Antibody variants against a UPF0175 family protein

The target is a UPF0175 family protein: MRTIDVPSDVYDSIPVPEDEREDVLRRELAVSLYREGMLSFGTARELADLSRKEFHQLLGDRNVERHYTTEELADDLEYGQR

The starting antibody Fv, with its heavy chain (HC) and light chain (LC) each numbered sequentially, is: VH: QVQLQESGPGLVKPSETLSLTCTVSGFFVGDAYNHWVRQAPGKGLEWLGVITPDGKTYYNTPFTSRLTISVDTSKNQFSLKLSSVTAADTAVYYCARDEKGGSPHWGQGTLVTVSS VL: EIVLTQSPDFQSVTPKEKVTITCRASQSIIDLLHWYQQKPDQSPKLLIKHALILESGIPSRFSGSGSGTDFTLTINSLEAEDAATYYCQQRLSHPLTFGQGTKLEIK

This is the structural model for those sequences.
């Protein structure tokens, strides 16, 4: 397990209740890194700690296009998944 | 297995203080966000306030002068005191707790009637 | 204070129908919205957390969607046991607030 240090004054300034803050940051980071093509769907989903269906829906709710590799697209077409 | 149980008098006279206790089992009361919520008969849910693991309290605006939420770690309980009650405070009172990353757990609720 | 407005207030429904309940927040709450089911004389029961995550033990006919200000709870094929009052709750800021509730009844 790897961690990153966030300055305490920055963390405490985030306008999200403390009991929600870490989960919100994790989901937003996963969406952002996926949107920028820095993480694959599977890796970003693992970061968000969501199922495939949940992460797909999260991306849709955030108007984020799914980036397909050739292999991911081929798998979806073979099994009929969208 | 987390369980919450409300206890306290079911009848309180106007102008007196409503006092309820929530007994928590399965987890330590000090590791969670402990909430009180109420529901007047036939009405919706109303959040009253919370006490955090570090002892901070946040109260819904109409209650800031009348409401006290506290924790007793030795009994694994948290409590509600609502002063100067009127008939408008008649409601089912629920305790609830949140854990970081966990699902909220609710007590069964206890009806408190404010009447002469 | 963040106001949550549910729609409709009341709906009489036939079993097997698809039911949609909406919750609109007065400002963005990101995805910090829970859906609860409450049957008469029972405590609220969590159905959906963080707008879309189905709570363990909740039937798959329930689903949630949305972010920002507009959220939806869907019951894909209504069962008789789903007659209840449904509440949304925002968790972005204190005071935490609930929607006014949506009562579903079986025809």
């Amino acid at each position: 397990m790897r961690t990153i240090d966030v300055p305490s004054d920055v963390y405490d300034s985030i306008p999200v209740p403390e009991d929600e803050r870490e989960d919100v940051l994790r989901r937003e980071l996963a969406v952002s890194l996926y949107r920028e093509g820095m993480l694959s769907f599977g890796t970003a989903r693992e970061l968000a700690d969501l199922s495939r269906k949940e992460f797909h829906q999260l991306l849709g709710d955030r108007n984020v296009e799914r980036h397909y590799t050739t292999e991911e697209l081929a798998d979806d077409l073979e099994y009929g998944q969208r | 297995q987390v369980q919450l149980q409300e206890s306290g008098p079911g009848l309180v006279k106007p102008s007196e203080t409503l006092s309820l206790t929530c007994t928590v089992s399965g987890f330590f009361v000090g590791d969670a966000y402990n909430h009180w919520v109420r529901q007047a008969p036939g009405k919706g849910l109303e959040w009253l306030g919370v006490i955090t693991p570090d002892g901070k309290t946040y109260y819904n605006t109409p209650f800031t002068s009348r409401l006290t939420i506290s924790v007793d770690t030795s009994k694994n309980q948290f409590s509600l005191k609502l002063s100067s009650v009127t008939a408008a405070d008649t409601a089912v009172y629920y305790c609830a707790r949140d854990e970081k990353g966990g699902s909220p757990h609710w007590g069964q609720g206890t009806l408190v009637t404010v009447s002469s | 204070e963040i106001v949550l407005t549910q729609s409709p207030d009341f709906q009489s429904v036939t079993p097997k129908e698809k039911v949609t309940i909406t919750c609109r927040a007065s400002q963005s709450i990101i995805d910090l919205l829970h859906w609860y089911q409450q049957k008469p004389d029972q405590s609220p029961k969590l159905l959906i957390k963080h707008a879309l995550i189905l709570e363990s033990g909740i039937p798959s006919r329930f689903s949630g969607s949305g972010s920002g200000t507009d959220f939806t709870l869907t019951i894909n094929s209504l069962e008789a046991e789903d007659a209840a009052t449904y509440y949304c709750q925002q968790r972005l800021s204190h005071p935490l607030t609930f929607g006014q509730g949506t009562k579903l009844e079986i025809k």

All structures and effects on binding here are computational predictions about the interface, and none has been measured.

Trial 1 swaps LC His50 to Asp in CDR-L2. The starting design, which is the current lead, has no reliable placement on the target, so the histidine's partners are unknown. The result is a predicted loss. The variant cannot be placed reliably either, so contacts offer no explanation.

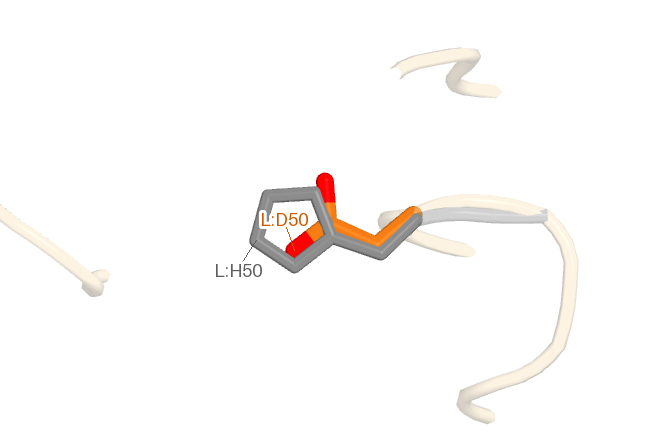
LC His50 to Asp, with the old binder laid onto the new pose, the old side chain gray and the new orange; target residues, blue in close-ups, are too distant to be drawn here. In every panel, a dashed line is a polar contact in that particular model; only those that persist from model to model count as bonds in the text.

Trial 2 changes HC Tyr33 to Asn in CDR-H1, again with no known contacts to start from. The modelled interface deteriorates. An aromatic ring gives way to a small amide, but the pose is too uncertain to show why that matters.

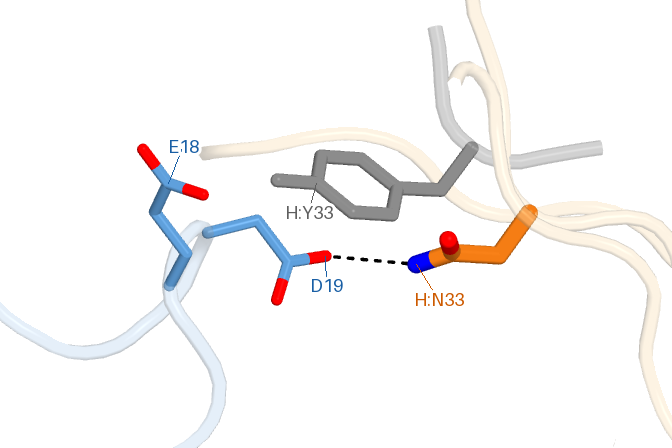
HC Tyr33 to Asn, with target Glu18 and Asp19.

Trial 3 tries LC His50 to Gln, a neutral replacement for the same unplaced histidine. This is a predicted loss, and no dependable pose emerges to account for it.

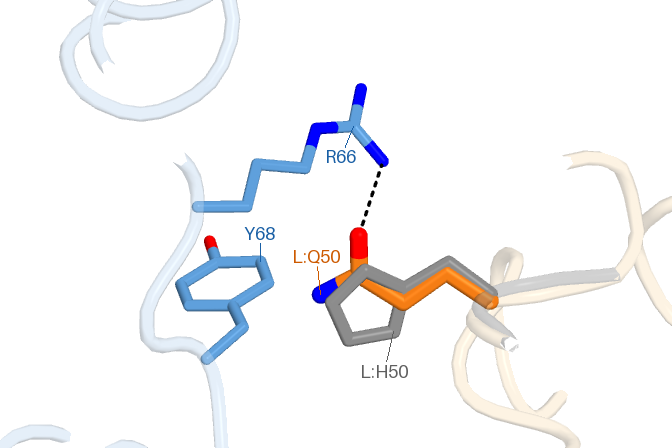
LC His50 to Gln, with target Arg66 and Tyr68 and the old binder laid onto the new pose.

Trial 4 swaps LC Arg91 to Lys in CDR-L3, where the arginine's partners are unresolved. The prediction is essentially unchanged, and the starting design remains the current lead. The pose stays uncertain, though keeping the positive charge may be why the swap is tolerated.

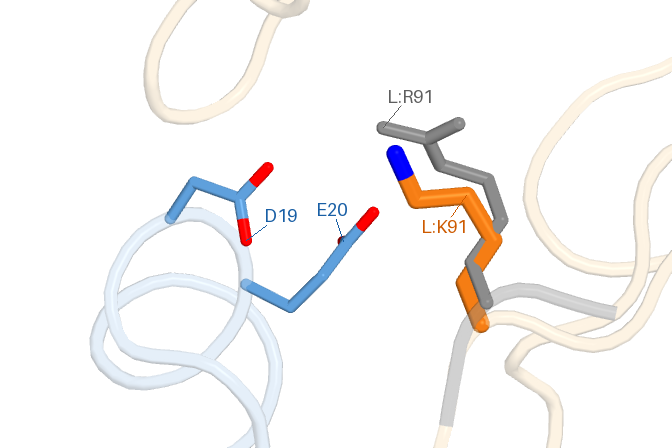
LC Arg91 to Lys, with target Asp19 and Glu20.

Trial 5 combines HC Asp98 to Arg in CDR-H3 with LC Arg91 to Ile. Neither old residue has contacts that can be trusted. Together the swaps bring a predicted loss. One adds positive charge and the other removes it, and their effects cannot be separated.

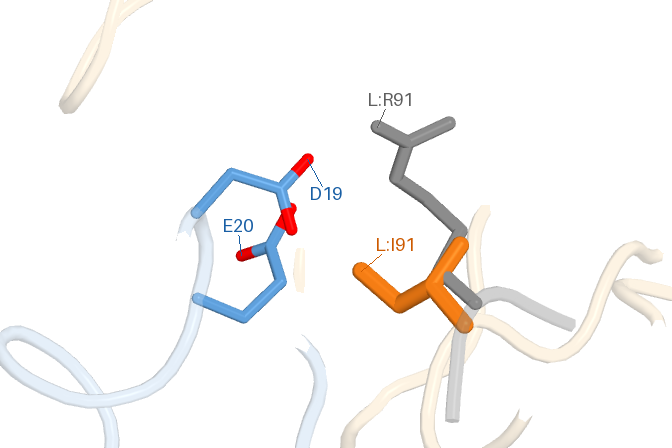
LC Arg91 to Ile, with target Asp19 and Glu20.

Trial 6 changes HC Asp98 to Lys alone, with the aspartate's surroundings still undefined. The modelled interface improves, and this variant becomes the current lead. The binder now has a credible pose, in which HC Lys98 forms a salt bridge with target Asp19 and a hydrogen bond to its backbone. The charge reversal probably replaces repulsion between two acids with attraction.

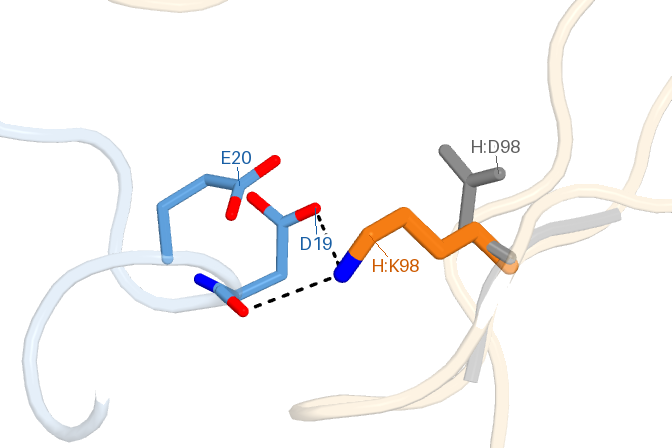
HC Asp98 to Lys, with target Asp19 and Glu20.

Trial 7 swaps LC Asp31 to Thr in CDR-L1. The aspartate forms salt bridges with target Arg27 and Arg62, while lying near the like charge of target Glu28. A predicted loss follows, and the pose becomes uncertain again. Pairing with the arginines seems to be worth more than relief from the neighbouring acid.

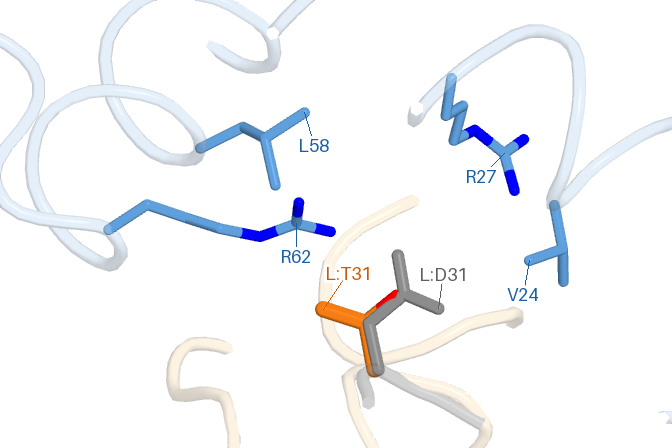
LC Asp31 to Thr, with target Val24, Arg27, Leu58 and Arg62.

Trial 8 pairs LC Leu32 to Tyr with LC Leu52 to Asp. The first leucine rests against target Glu20 and Val24, the second against target Glu54 and Leu58, all in helices. The modelled interface deteriorates, leaving no trustworthy pose. Tyrosine may be too bulky, or aspartate may be repelled by target Glu54, but neither swap is tested alone.

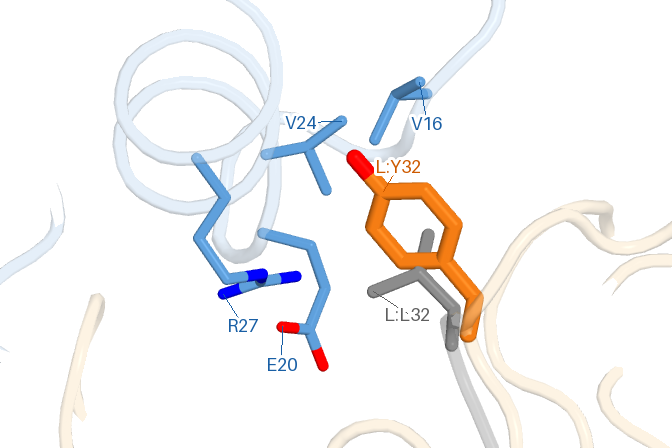
LC Leu32 to Tyr, with the variant laid onto the earlier pose beside target Val16, Glu20, Val24 and Arg27.

Trial 9 changes LC His50 to Glu and LC Leu52 to Val. In the current lead, the histidine hydrogen bonds to target Glu20 and Arg27 and lies against that arginine, while the leucine touches target Glu54 and Leu58. The predicted loss is large, and the binder can no longer be placed with confidence. An acid beside target Glu20 could be repelled, and the shorter valine may not reach the leucine's partners.

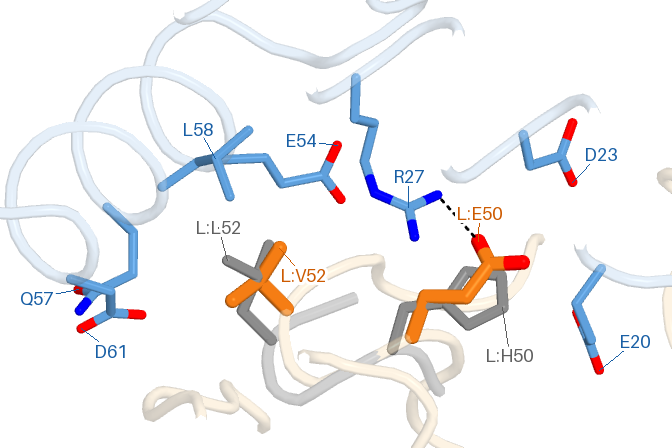
LC His50 to Glu and LC Leu52 to Val, with target residues including Glu20, Arg27, Glu54 and Leu58.

Trial 10 combines HC Gly101 to Ala with LC His94 to Tyr. The glycine shares a backbone hydrogen bond with target Asp19, and the histidine has no consistent target partner. The pair gives a predicted gain, and both swaps enter the current lead. LC Tyr94 lies against target Pro17 and LC Ile30 gains contact with target Val24, while HC Ala101 makes no lasting contact and HC Lys100 loses a salt bridge to target Glu22. Aromatic rings pack well on proline, which makes the tyrosine a plausible contributor, although its effect is not isolated.

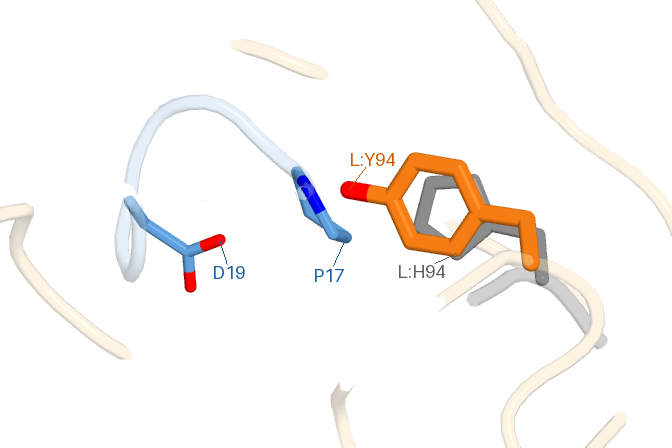
LC His94 to Tyr, with target Pro17 and Asp19.

Trial 11 swaps LC Asp31 to Ser and LC Arg91 to Thr. The aspartate pairs with target Arg27 and Arg62, and the arginine with target Asp19 and Glu20. The modelled interface deteriorates. LC Ser31 hydrogen bonds to target Arg62 and LC Thr91 to target Glu20, but the salt bridges at both positions are gone. Neutral hydroxyls are probably poor substitutes for complementary charges on such a charged surface.

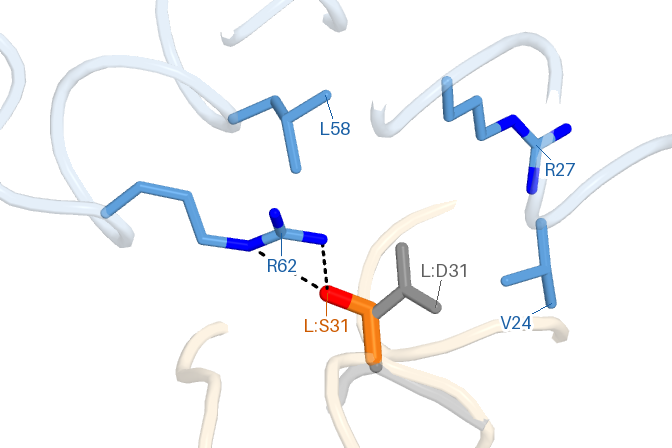
LC Asp31 to Ser, with target Val24, Arg27, Leu58 and Arg62.

Trial 12 changes LC Leu92 to Tyr in CDR-L3. The leucine only grazes the target loop of Pro15, Val16 and Pro17. This single swap yields a large predicted gain and joins the current lead. The tyrosine settles against target Pro15 and Val16, and LC Leu32 now reaches that valine too. The larger ring appears to cover a nonpolar patch that leucine leaves loosely packed.

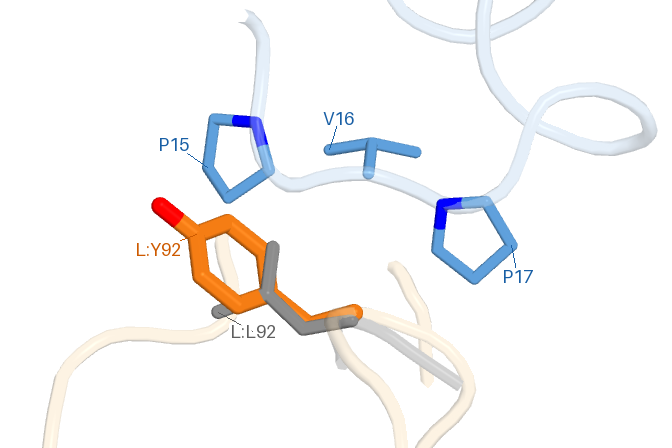
LC Leu92 to Tyr, with target Pro15, Val16 and Pro17.

Trial 13 revisits LC Arg91 to Lys, now with the arginine visibly bridging target Asp19 and Glu20. The modelled interface holds about level, and the current lead keeps arginine. Lysine preserves both salt bridges, which suggests that charge matters more here than the shape of the charged group. Elsewhere, new hydrogen bonds link LC His34 to target Glu20 and the backbones of LC Tyr92 and target Val16, while HC Lys98 loses some contact with target Asp19.

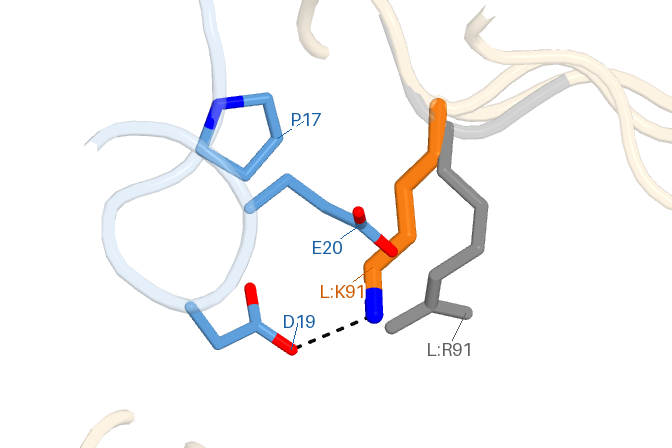
LC Arg91 to Lys, with target Pro17, Asp19 and Glu20.

Trial 14 pairs HC Tyr33 to His with LC His50 to Gln. The tyrosine rests on target Asp19, and the histidine hydrogen bonds to target Glu20 and Arg27. The outcome is a predicted loss. Both replacements keep those contacts, and the glutamine adds a hydrogen bond to target Asp23, so the local contacts do not explain it. One possible cause is indirect: HC Lys98 loses its packing and backbone hydrogen bond with target Asp19, though trial 13 tolerates the same change.

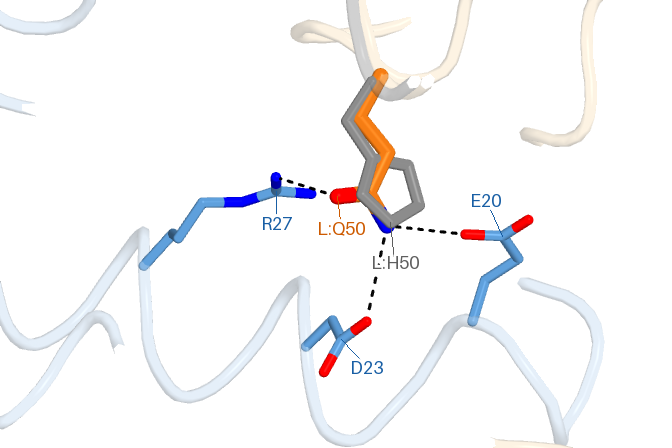
LC His50 to Gln, with target Glu20, Asp23 and Arg27.

Trial 15 swaps LC Asp31 to Gly, at the position that pairs with target Arg27 and Arg62. The modelled interface deteriorates. Glycine finds no stable partner, and LC Ile30, Leu32 and His50 each give up a packing contact, although the histidine gains one with target Asp23. As with threonine, the missing negative charge is the likely cause, perhaps compounded by a more flexible loop.

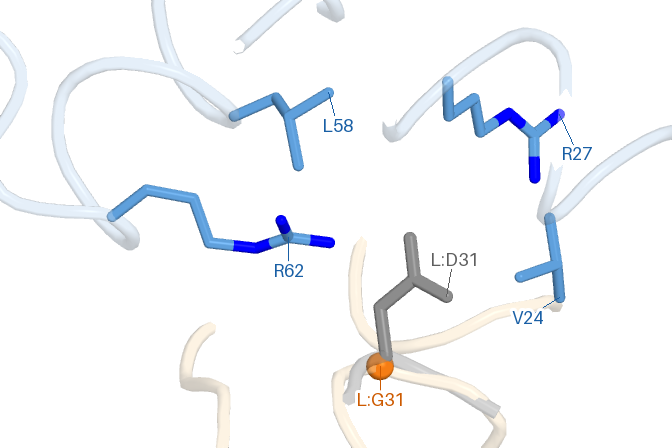
LC Asp31 to Gly, with target Val24, Arg27, Leu58 and Arg62.

Trial 16 changes LC Ile30 to Tyr and LC Tyr92 to Ile. The isoleucine touches target Val24 and Glu28, and the tyrosine covers target Pro15 and Val16. A large predicted loss results. LC Tyr30 keeps its position's packing and adds hydrogen bonds to target Glu28 and Arg62, but LC Ile92 reaches only target Val16, and HC Lys98 loses its salt bridge to target Asp19. Given trial 12, removing the ring at LC position 92 probably contributes, though the other swap may share the cost.

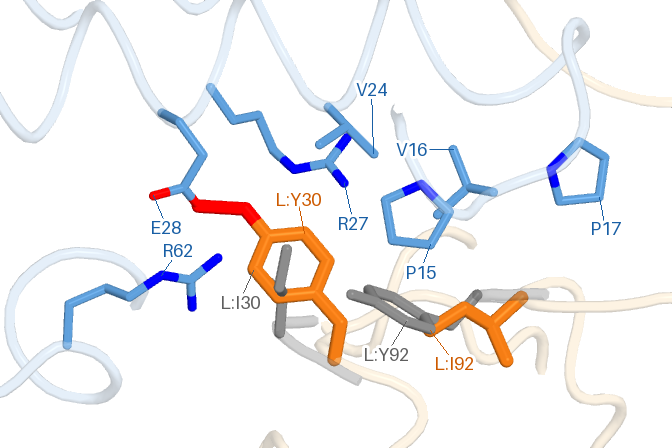
LC Ile30 to Tyr and LC Tyr92 to Ile, with target residues including Pro15, Val16, Val24, Glu28 and Arg62.

Trial 17 combines HC Lys100 to Arg with LC His50 to Asn. In the current lead, the lysine lies against target Asp19 and Glu22 and once more forms a salt bridge with the latter; the histidine hydrogen bonds to target Glu20 and Arg27. There is little predicted change, and neither swap is kept. HC Arg100 only brushes target Glu18 and Asp19, and LC Asn50 touches target Arg27 without the hydrogen bonds. A new salt bridge from HC Lys98 to target Glu20 may offset these losses.

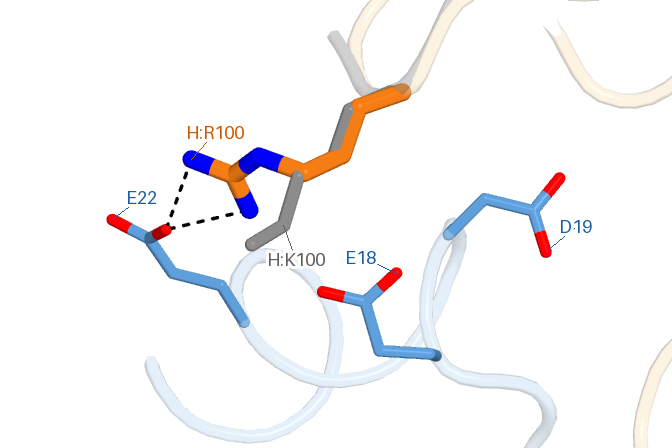
HC Lys100 to Arg, with target Glu18, Asp19 and Glu22.

Trial 18 swaps LC Asp31 to Tyr and LC Leu52 to Lys. The aspartate bridges target Arg27 and Arg62, and the leucine sits against target Glu54, Gln57 and Leu58. The modelled interface deteriorates sharply. LC Tyr31 contacts target Val24 and Arg27 and hydrogen bonds to target Glu28, while LC Lys52 touches target Gln57 and pairs with target Asp61. These additions apparently fail to repay the loss of the arginine bridges, much of the leucine's packing, and the salt bridge from HC Lys98 to target Asp19.

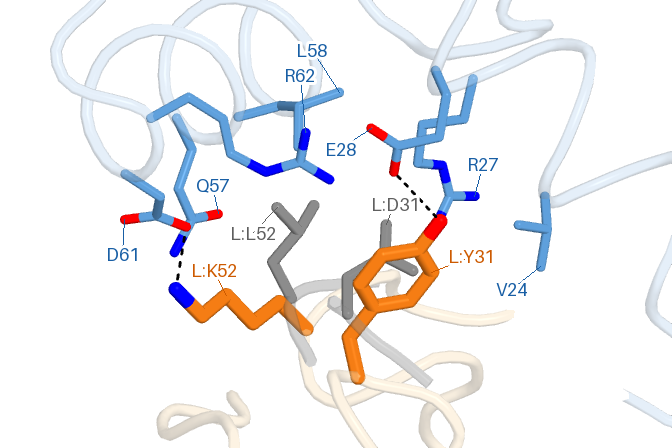
LC Asp31 to Tyr and LC Leu52 to Lys, with target residues including Arg27, Glu28, Gln57, Asp61 and Arg62.

The best design overall is the variant from trial 12, carrying HC Asp98 to Lys, HC Gly101 to Ala, LC Leu92 to Tyr and LC His94 to Tyr. It shows a large predicted gain over the start and has a confidently modelled interface.

Its sequence is: VH: QVQLQESGPGLVKPSETLSLTCTVSGFFVGDAYNHWVRQAPGKGLEWLGVITPDGKTYYNTPFTSRLTISVDTSKNQFSLKLSSVTAADTAVYYCARKEKAGSPHWGQGTLVTVSS VL: EIVLTQSPDFQSVTPKEKVTITCRASQSIIDLLHWYQQKPDQSPKLLIKHALILESGIPSRFSGSGSGTDFTLTINSLEAEDAATYYCQQRYSYPLTFGQGTKLEIK

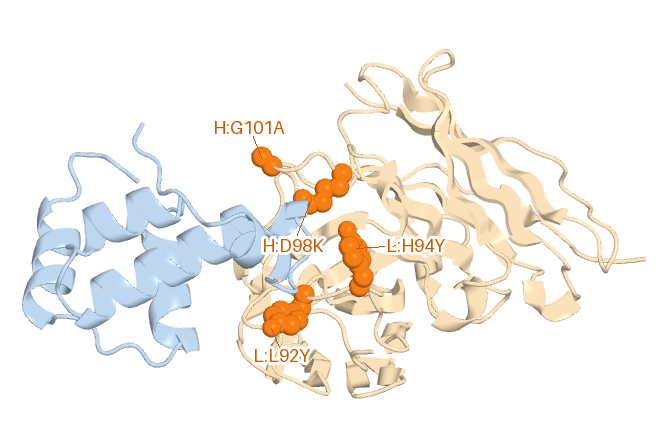
The whole final complex, with the target pale blue, the binder pale orange and the side chains that differ from the start as orange spheres.

The predictions favor a binder that matches this target's charges patch by patch. The acidic stretch of target Asp19, Glu20 and Glu22 calls for positive side chains: lysine at HC position 98 and either arginine or lysine at LC position 91, supported by HC Lys100. Target Arg27 and Arg62 call for the opposite charge, supplied by LC Asp31, and every variant that replaces this aspartate is predicted to fare worse.

Around these charges, the predictions favor close packing. The clearest case is an aromatic ring at LC position 92 over target Pro15 and Val16. LC Tyr94 on target Pro17 and HC Tyr33 on target Asp19 may help too, while LC Ile30, Leu32 and Leu52 lay aliphatic side chains against the target helices. Histidine suits LC position 50, between target Glu20 and Arg27, although asparagine is tolerated in one paired swap.

The changes to avoid, on these predictions, are acids facing the target's acidic stretch, neutral residues in place of the charges at LC positions 31 and 91, and leucine or isoleucine at LC position 92. Shorter or charged residues at LC position 52 also appear unfavorable, though they are tested only alongside other swaps. Extra hydrogen bonds are not expected to compensate when the central salt bridges or the aromatic packing are given up.